# Fitting a minibinder to a Tat pathway signal sequence domain protein

A leucine on one of the target's strands offers a binder two things at once: a greasy side chain to pack against and a backbone to hydrogen-bond with. The target is a Tat pathway signal sequence domain protein from Roseobacteraceae, and the binder is an 88-residue, three-helix minibinder. Every structure and binding outcome here is a computed prediction, and nothing is measured in an assay.

Target sequence: MQPYRHIGACLATAAAVLFGTAAQAQEATPPAGVALELNAADLVGEACRITFVATNTGTAPIDRAVYETVLFGADGGVMMLTLFDFGSLPAGVPRVRQFQIADTACGRIGSLLINGAGTCTVEGADSDVCAKGLATSSRLNIGLQG

Starting binder: SSSSSSSAALLAMLSSMSREELLRLLKVPKRVYKQLKQYYEEEIEKVKKDDDGDEEKERRIRERMRSDLETIREQMKLNKKVIKEQQQ

That leucine is the target's Leu81, which begins surrounded by the binder's Pro29, Val32, Ile72 and Gln75. It lies along a largely nonpolar stretch, Val78 to Leu83, with the charged target residues Arg64 and Glu68 on another strand. Each step mutates the reference, meaning the best design so far, and is compared with it.

## Step 1: Position 32

With valine 32 to isoleucine, predicted engagement of the target wanes sharply. The binder's Val32, in helix 2, packs against the target's Val70 and Leu81, whereas the variant has no reliable placement on the target. Isoleucine adds only one carbon, which suggests a tight fit here. The starting design remains the reference.

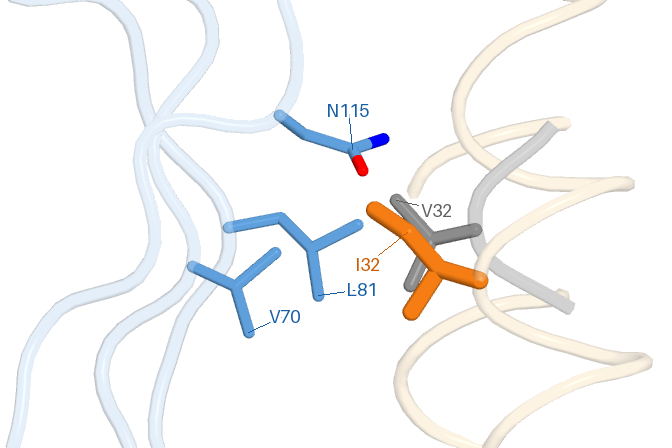
Valine 32 to isoleucine near the target's Val70, Leu81 and Asn115, with the old side chain gray, the new one orange and target residues blue. These views use one predicted model apiece and draw its polar contacts as dashes; the discussion ignores those that don't recur across predictions.

## Step 2: Positions 9 and 17

Note that alanine 9 to arginine with methionine 17 to leucine is expected to weaken the complex greatly. Ala9, in helix 1, rests against the target's Asp103, while the loop residue Met17 grazes its Thr82 and Leu83. Arginine could in principle pair with aspartate, but it is far bulkier than alanine, and no dependable binding arrangement emerges. Either mutation could be responsible, and both are dropped.

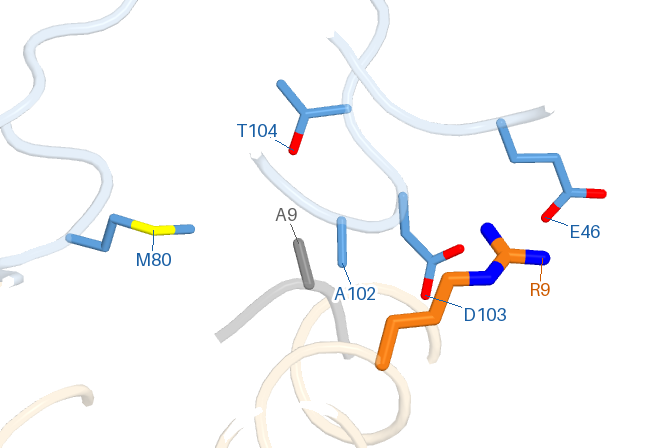
Alanine 9 to arginine, overlaid on the reference pose near the target's Ala102, Asp103 and Thr104.

## Step 3: Positions 5 and 35

Introduced into the reference, serine 5 to valine and glutamine 35 to leucine produce a large predicted loss in binding, with no trustworthy pose. Ser5 has no stable target contact, but Gln35 in helix 2 hydrogen-bonds to the target's Asn115. Leucine's side chain cannot do that, a plausible cost that this pair does not isolate. Neither is kept.

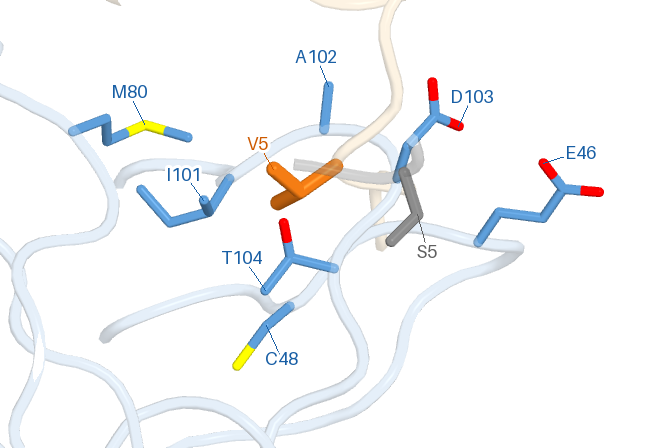
Serine 5 to valine, overlaid on the reference pose near the target's Met80, Ala102 and Asp103.

## Step 4: Positions 31 and 68

My guess from the prediction is that arginine 31 to glutamate with aspartate 68 to asparagine weakens binding severely. The binder's Arg31 forms a salt bridge with the target's Glu68, so glutamate would set like charges together. The binder's Asp68, in helix 3, packs on the target's Val78 and hydrogen-bonds to its backbone, and asparagine may be a poorer acceptor. The variant's pose is too uncertain to assign blame, and the reference stands.

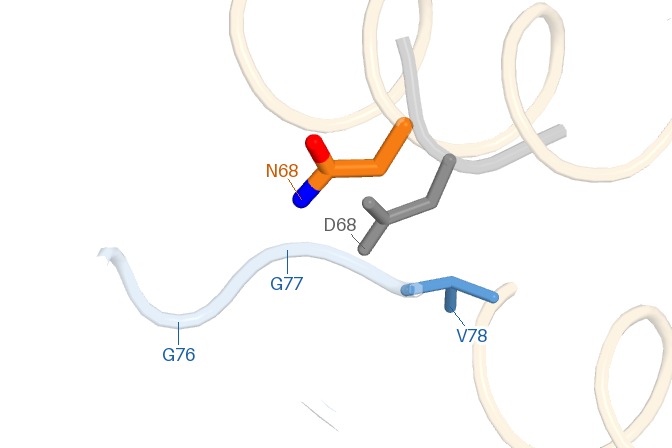
Aspartate 68 to asparagine, overlaid on the reference pose beside the target's Gly76, Gly77 and Val78.

## Step 5: Position 24

Per the model, arginine 24 to phenylalanine probably impairs recognition of the target badly. Arg24, in helix 2, hydrogen-bonds to the target's Thr119 but lies near its like-charged Arg64. Phenylalanine removes both the repulsion and the bond, and the variant finds no convincing pose. In this design the bond may matter more, and arginine stays.

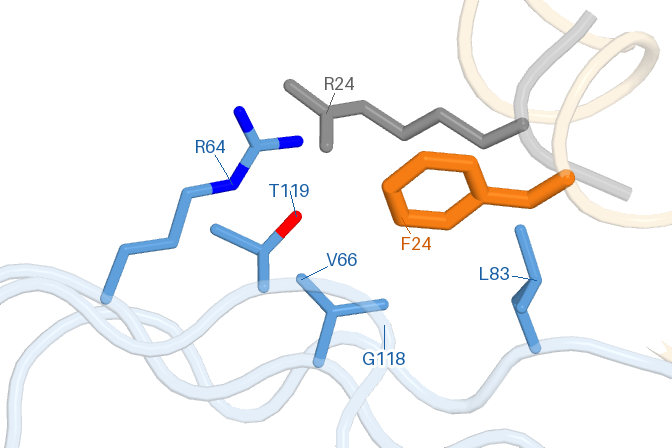
Arginine 24 to phenylalanine, overlaid on the reference pose near the target's Arg64, Leu83 and Thr119.

## Step 6: Position 10

The leucine 10 to valine variant shows better predicted binding. Leu10, in helix 1, only brushes the target's Met80, whereas Val10 packs against it. The shorter side chain may let the helix settle more snugly on this nonpolar surface. This variant becomes the reference.

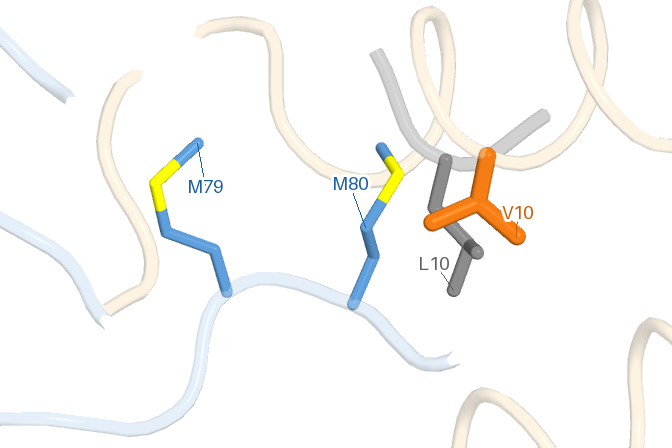
Leucine 10 to valine beside the target's Met79 and Met80.

## Step 7: Positions 23 and 40

With leucine 23 to lysine and tyrosine 40 to histidine, modelled engagement falls steeply. Neither helix 2 position holds a target contact before or after, yet the binder shifts and its Glu20 loses a salt bridge to the target's Arg64. The effect is presumably indirect, perhaps through the binder's own packing. Both mutations are discarded.

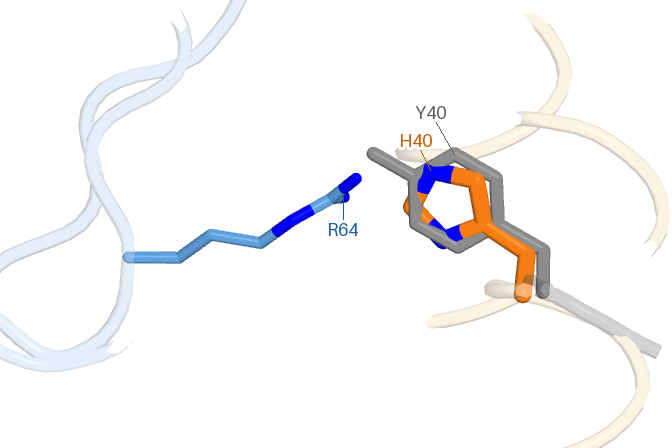
Tyrosine 40 to histidine, with the old binder overlaid on the new pose and the target's Arg64 drawn.

## Step 8: Position 1

Serine 1 to leucine is expected to weaken the complex greatly. Ser1, at the tip of the N-terminal loop, has no lasting target contact, yet the variant cannot be placed with confidence. The contacts do not explain this, and serine is retained.

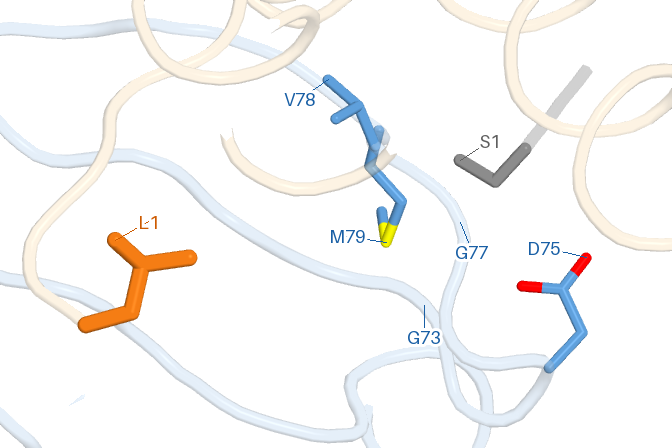
Serine 1 to leucine, overlaid on the reference pose near the target's Asp75, Val78 and Met79.

## Step 9: Position 12

In the reference, alanine 12 to tyrosine produces a large loss in computed binding. Ala12, in helix 1, lightly touches the target's Ala102, and with tyrosine no reliable pose remains. The ring may need more room than this spot offers, so alanine stays.

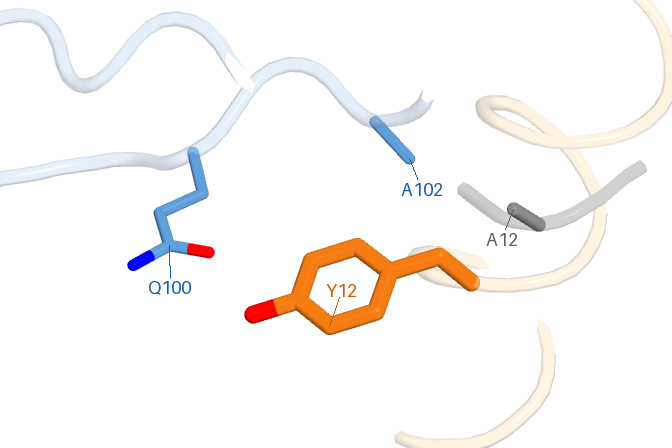
Alanine 12 to tyrosine, overlaid on the reference pose near the target's Gln100 and Ala102.

## Step 10: Position 1

My reading of the prediction is that serine 1 to glycine leaves binding about the same. Neither residue makes steady contact with the target. Given step 8, this position seems to tolerate a small residue better than a large greasy one. The reference is unchanged.

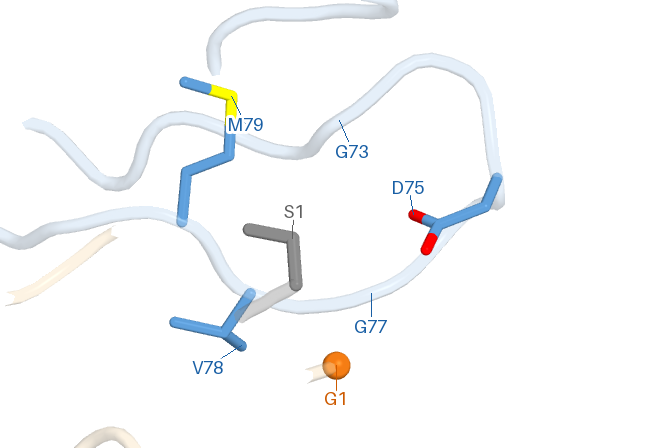
Serine 1 to glycine near the target's Asp75, Val78 and Met79.

## Step 11: Positions 1 and 32

Per the model, serine 1 to glycine with valine 32 to isoleucine probably impairs recognition severely. Val32's packing on the target's Val70 and Leu81 again gives way to an uncertain pose. Glycine alone is neutral and isoleucine is damaging in step 1, so isoleucine is the likely cause. Neither is kept.

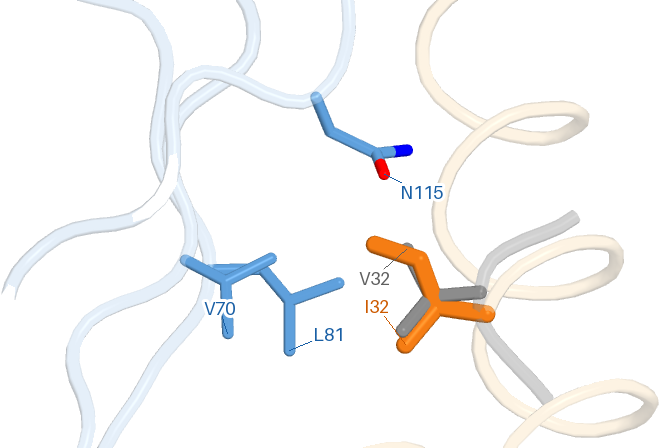
Valine 32 to isoleucine near the target's Val70, Leu81 and Asn115.

## Step 12: Positions 31 and 64

The variant with arginine 31 to tyrosine and arginine 64 to methionine shows far poorer predicted binding and no dependable pose. Tyrosine cannot supply Arg31's salt bridge to the target's Glu68. The binder's own Arg64, in helix 3, packs on the target's Gly76 and hydrogen-bonds to the backbone of Asp75 and Gly76, bonds that methionine cannot reproduce. Either loss could matter, and both arginines stay.

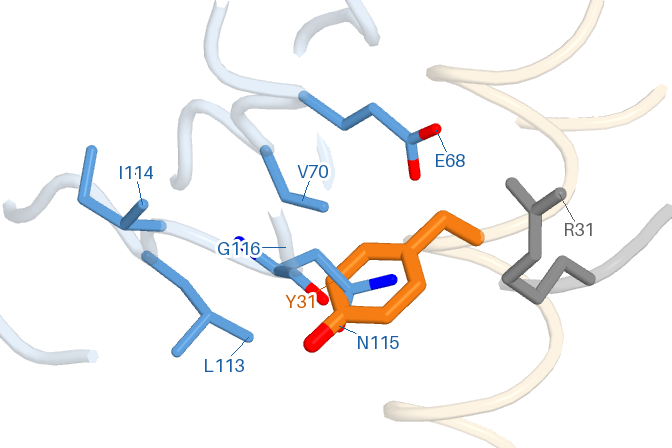
Arginine 31 to tyrosine, overlaid on the reference pose near the target's Glu68, Val70 and Asn115.

## Step 13: Position 3

With serine 3 to threonine, predicted engagement persists essentially unchanged. This loop position has no steady target contact with either residue, so the added methyl group apparently has little to act on. The reference stands.

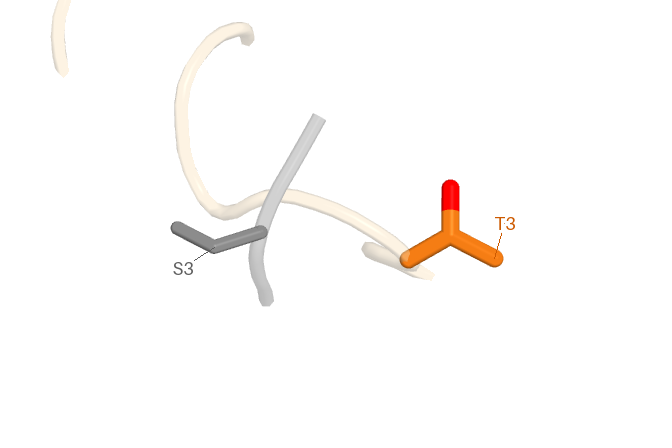
Serine 3 to threonine, with the old binder overlaid on the new pose and no target residue close enough to draw.

## Step 14: Positions 6 and 29

Note that serine 6 to asparagine with proline 29 to serine is expected to strengthen the complex. In the N-terminal loop, Ser6 only grazes the target's Met79, while the longer Asn6 hydrogen-bonds to its backbone. In helix 2, Pro29 packs on the target's Leu81, which Ser29 merely skims. The binder's Leu25 gains packing on Leu81, Ile72 loses it, and Glu20 gives up its salt bridge to the target's Arg64.

The new bond may help, as may relieving the helix of a proline, but their shares cannot be separated. Both mutations join Val10 in the new reference.

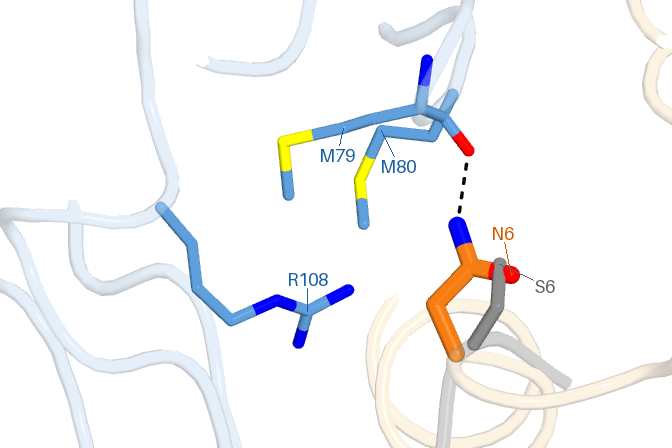
Serine 6 to asparagine near the target's Met79, Met80 and Arg108.

## Step 15: Positions 36 and 40

Introduced together, leucine 36 to phenylalanine and tyrosine 40 to phenylalanine produce little net change in predicted binding. Leu36, in helix 2, just reaches the target's Val78, whereas Phe36 packs on both Val78 and the target's Phe72. The binder's Ile72 also regains Leu81, while position 40 stays off the interface. Extra contact need not bring a gain, and neither mutation is kept.

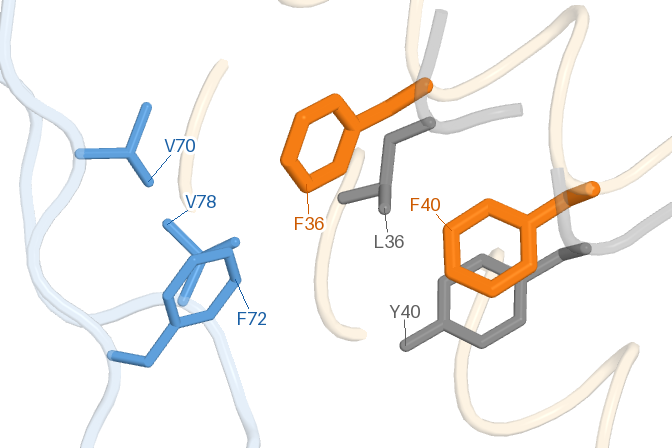
Leucine 36 and tyrosine 40, each changed to phenylalanine, with the target's Val70, Phe72 and Val78.

## Step 16: Positions 24 and 36

My guess from the model is that arginine 24 to phenylalanine with leucine 36 to phenylalanine leaves binding roughly unchanged. Arg24 now packs on the target's Leu83 and Gly118 and hydrogen-bonds to the Gly118 backbone, and Phe24 preserves only the packing. Phe36 again meets the target's Phe72 and Val78, while Val32 loses the target's Val70.

The contrast with step 5 suggests that the cost of Phe24 depends on the rest of the binder. The reference stands.

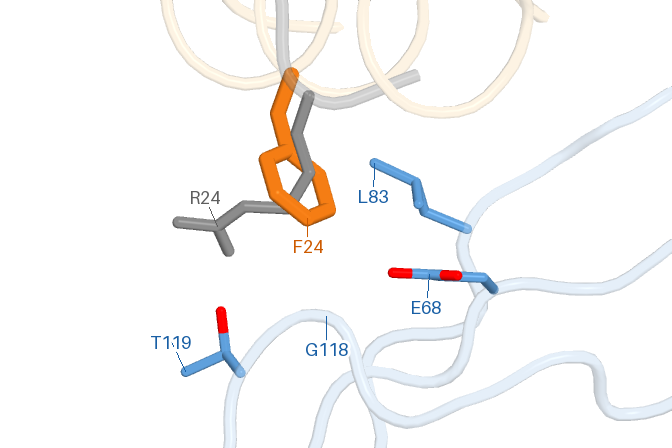
Arginine 24 to phenylalanine near the target's Leu83, Gly118 and Thr119.

## Step 17: Position 40

Per the model, tyrosine 40 to phenylalanine probably leaves recognition intact. Neither ring holds a contact with the target, and the hydroxyl appears dispensable. With no gain, tyrosine stays.

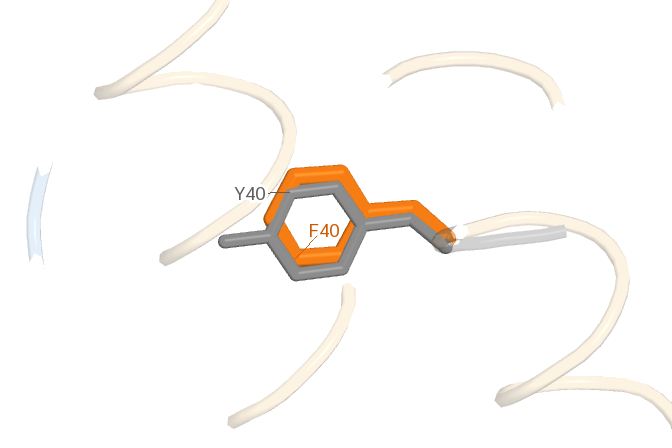
Tyrosine 40 to phenylalanine, with no target residue close enough to draw.

## Step 18: Position 36

The leucine 36 to phenylalanine variant shows about the same predicted binding. The ring packs on the target's Phe72 and Val78, but the binder's Val32 loses its hold on the target's Val70. This may be a trade of one nonpolar contact for another, although step 15 is also neutral without that loss. Leucine stays.

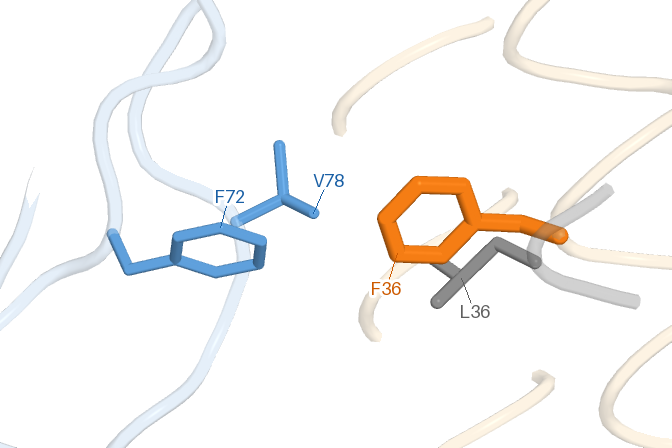
Leucine 36 to phenylalanine beside the target's Phe72 and Val78.

## The resulting design

The best design is the one from step 14, carrying serine 6 to asparagine, leucine 10 to valine and proline 29 to serine. Its predicted binding is far better than that of the starting design, and its interface is modelled with confidence.

Final binder: SSSSSNSAAVLAMLSSMSREELLRLLKVSKRVYKQLKQYYEEEIEKVKKDDDGDEEKERRIRERMRSDLETIREQMKLNKKVIKEQQQ

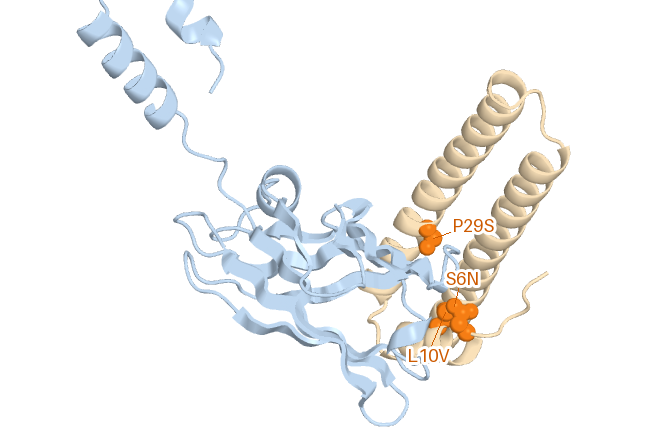
The whole final complex, with the target pale blue, the binder pale orange and the side chains that differ from the start as orange spheres.

## What this target wants from a binder

The predictions favor closely fitted nonpolar side chains along the target's stretch from Val78 to Leu83. The binder's Val10 covers Met80, Met13 covers Thr82, Met17 covers Leu83, and Leu25 spans Leu81 to Leu83. Val32 sits against the target's Val70 and Leu81, and Thr71 against its Val78.

The favored design also hydrogen-bonds to the target's backbone through polar side chains: Asn6 to Met79, Asp68 to Val78, Gln75 to Leu81 and Arg24 to Gly118. The binder's Gln35 bonds to the target's Asn115, and its Arg31 and Glu21 form salt bridges with the target's Glu68 and Arg64, respectively. Most of these contacts are never tested singly, so their individual worth is uncertain.

The predictions argue most clearly against isoleucine at binder position 32, tyrosine at 12 and leucine at 1. Replacing Arg31 or Gln35 also looks risky, though that evidence comes from paired mutations. Phenylalanine is tolerated at 36 and 40 without predicted benefit, and at 24 only in the improved design alongside Phe36. Even positions away from the interface deserve a check before they are treated as free to change.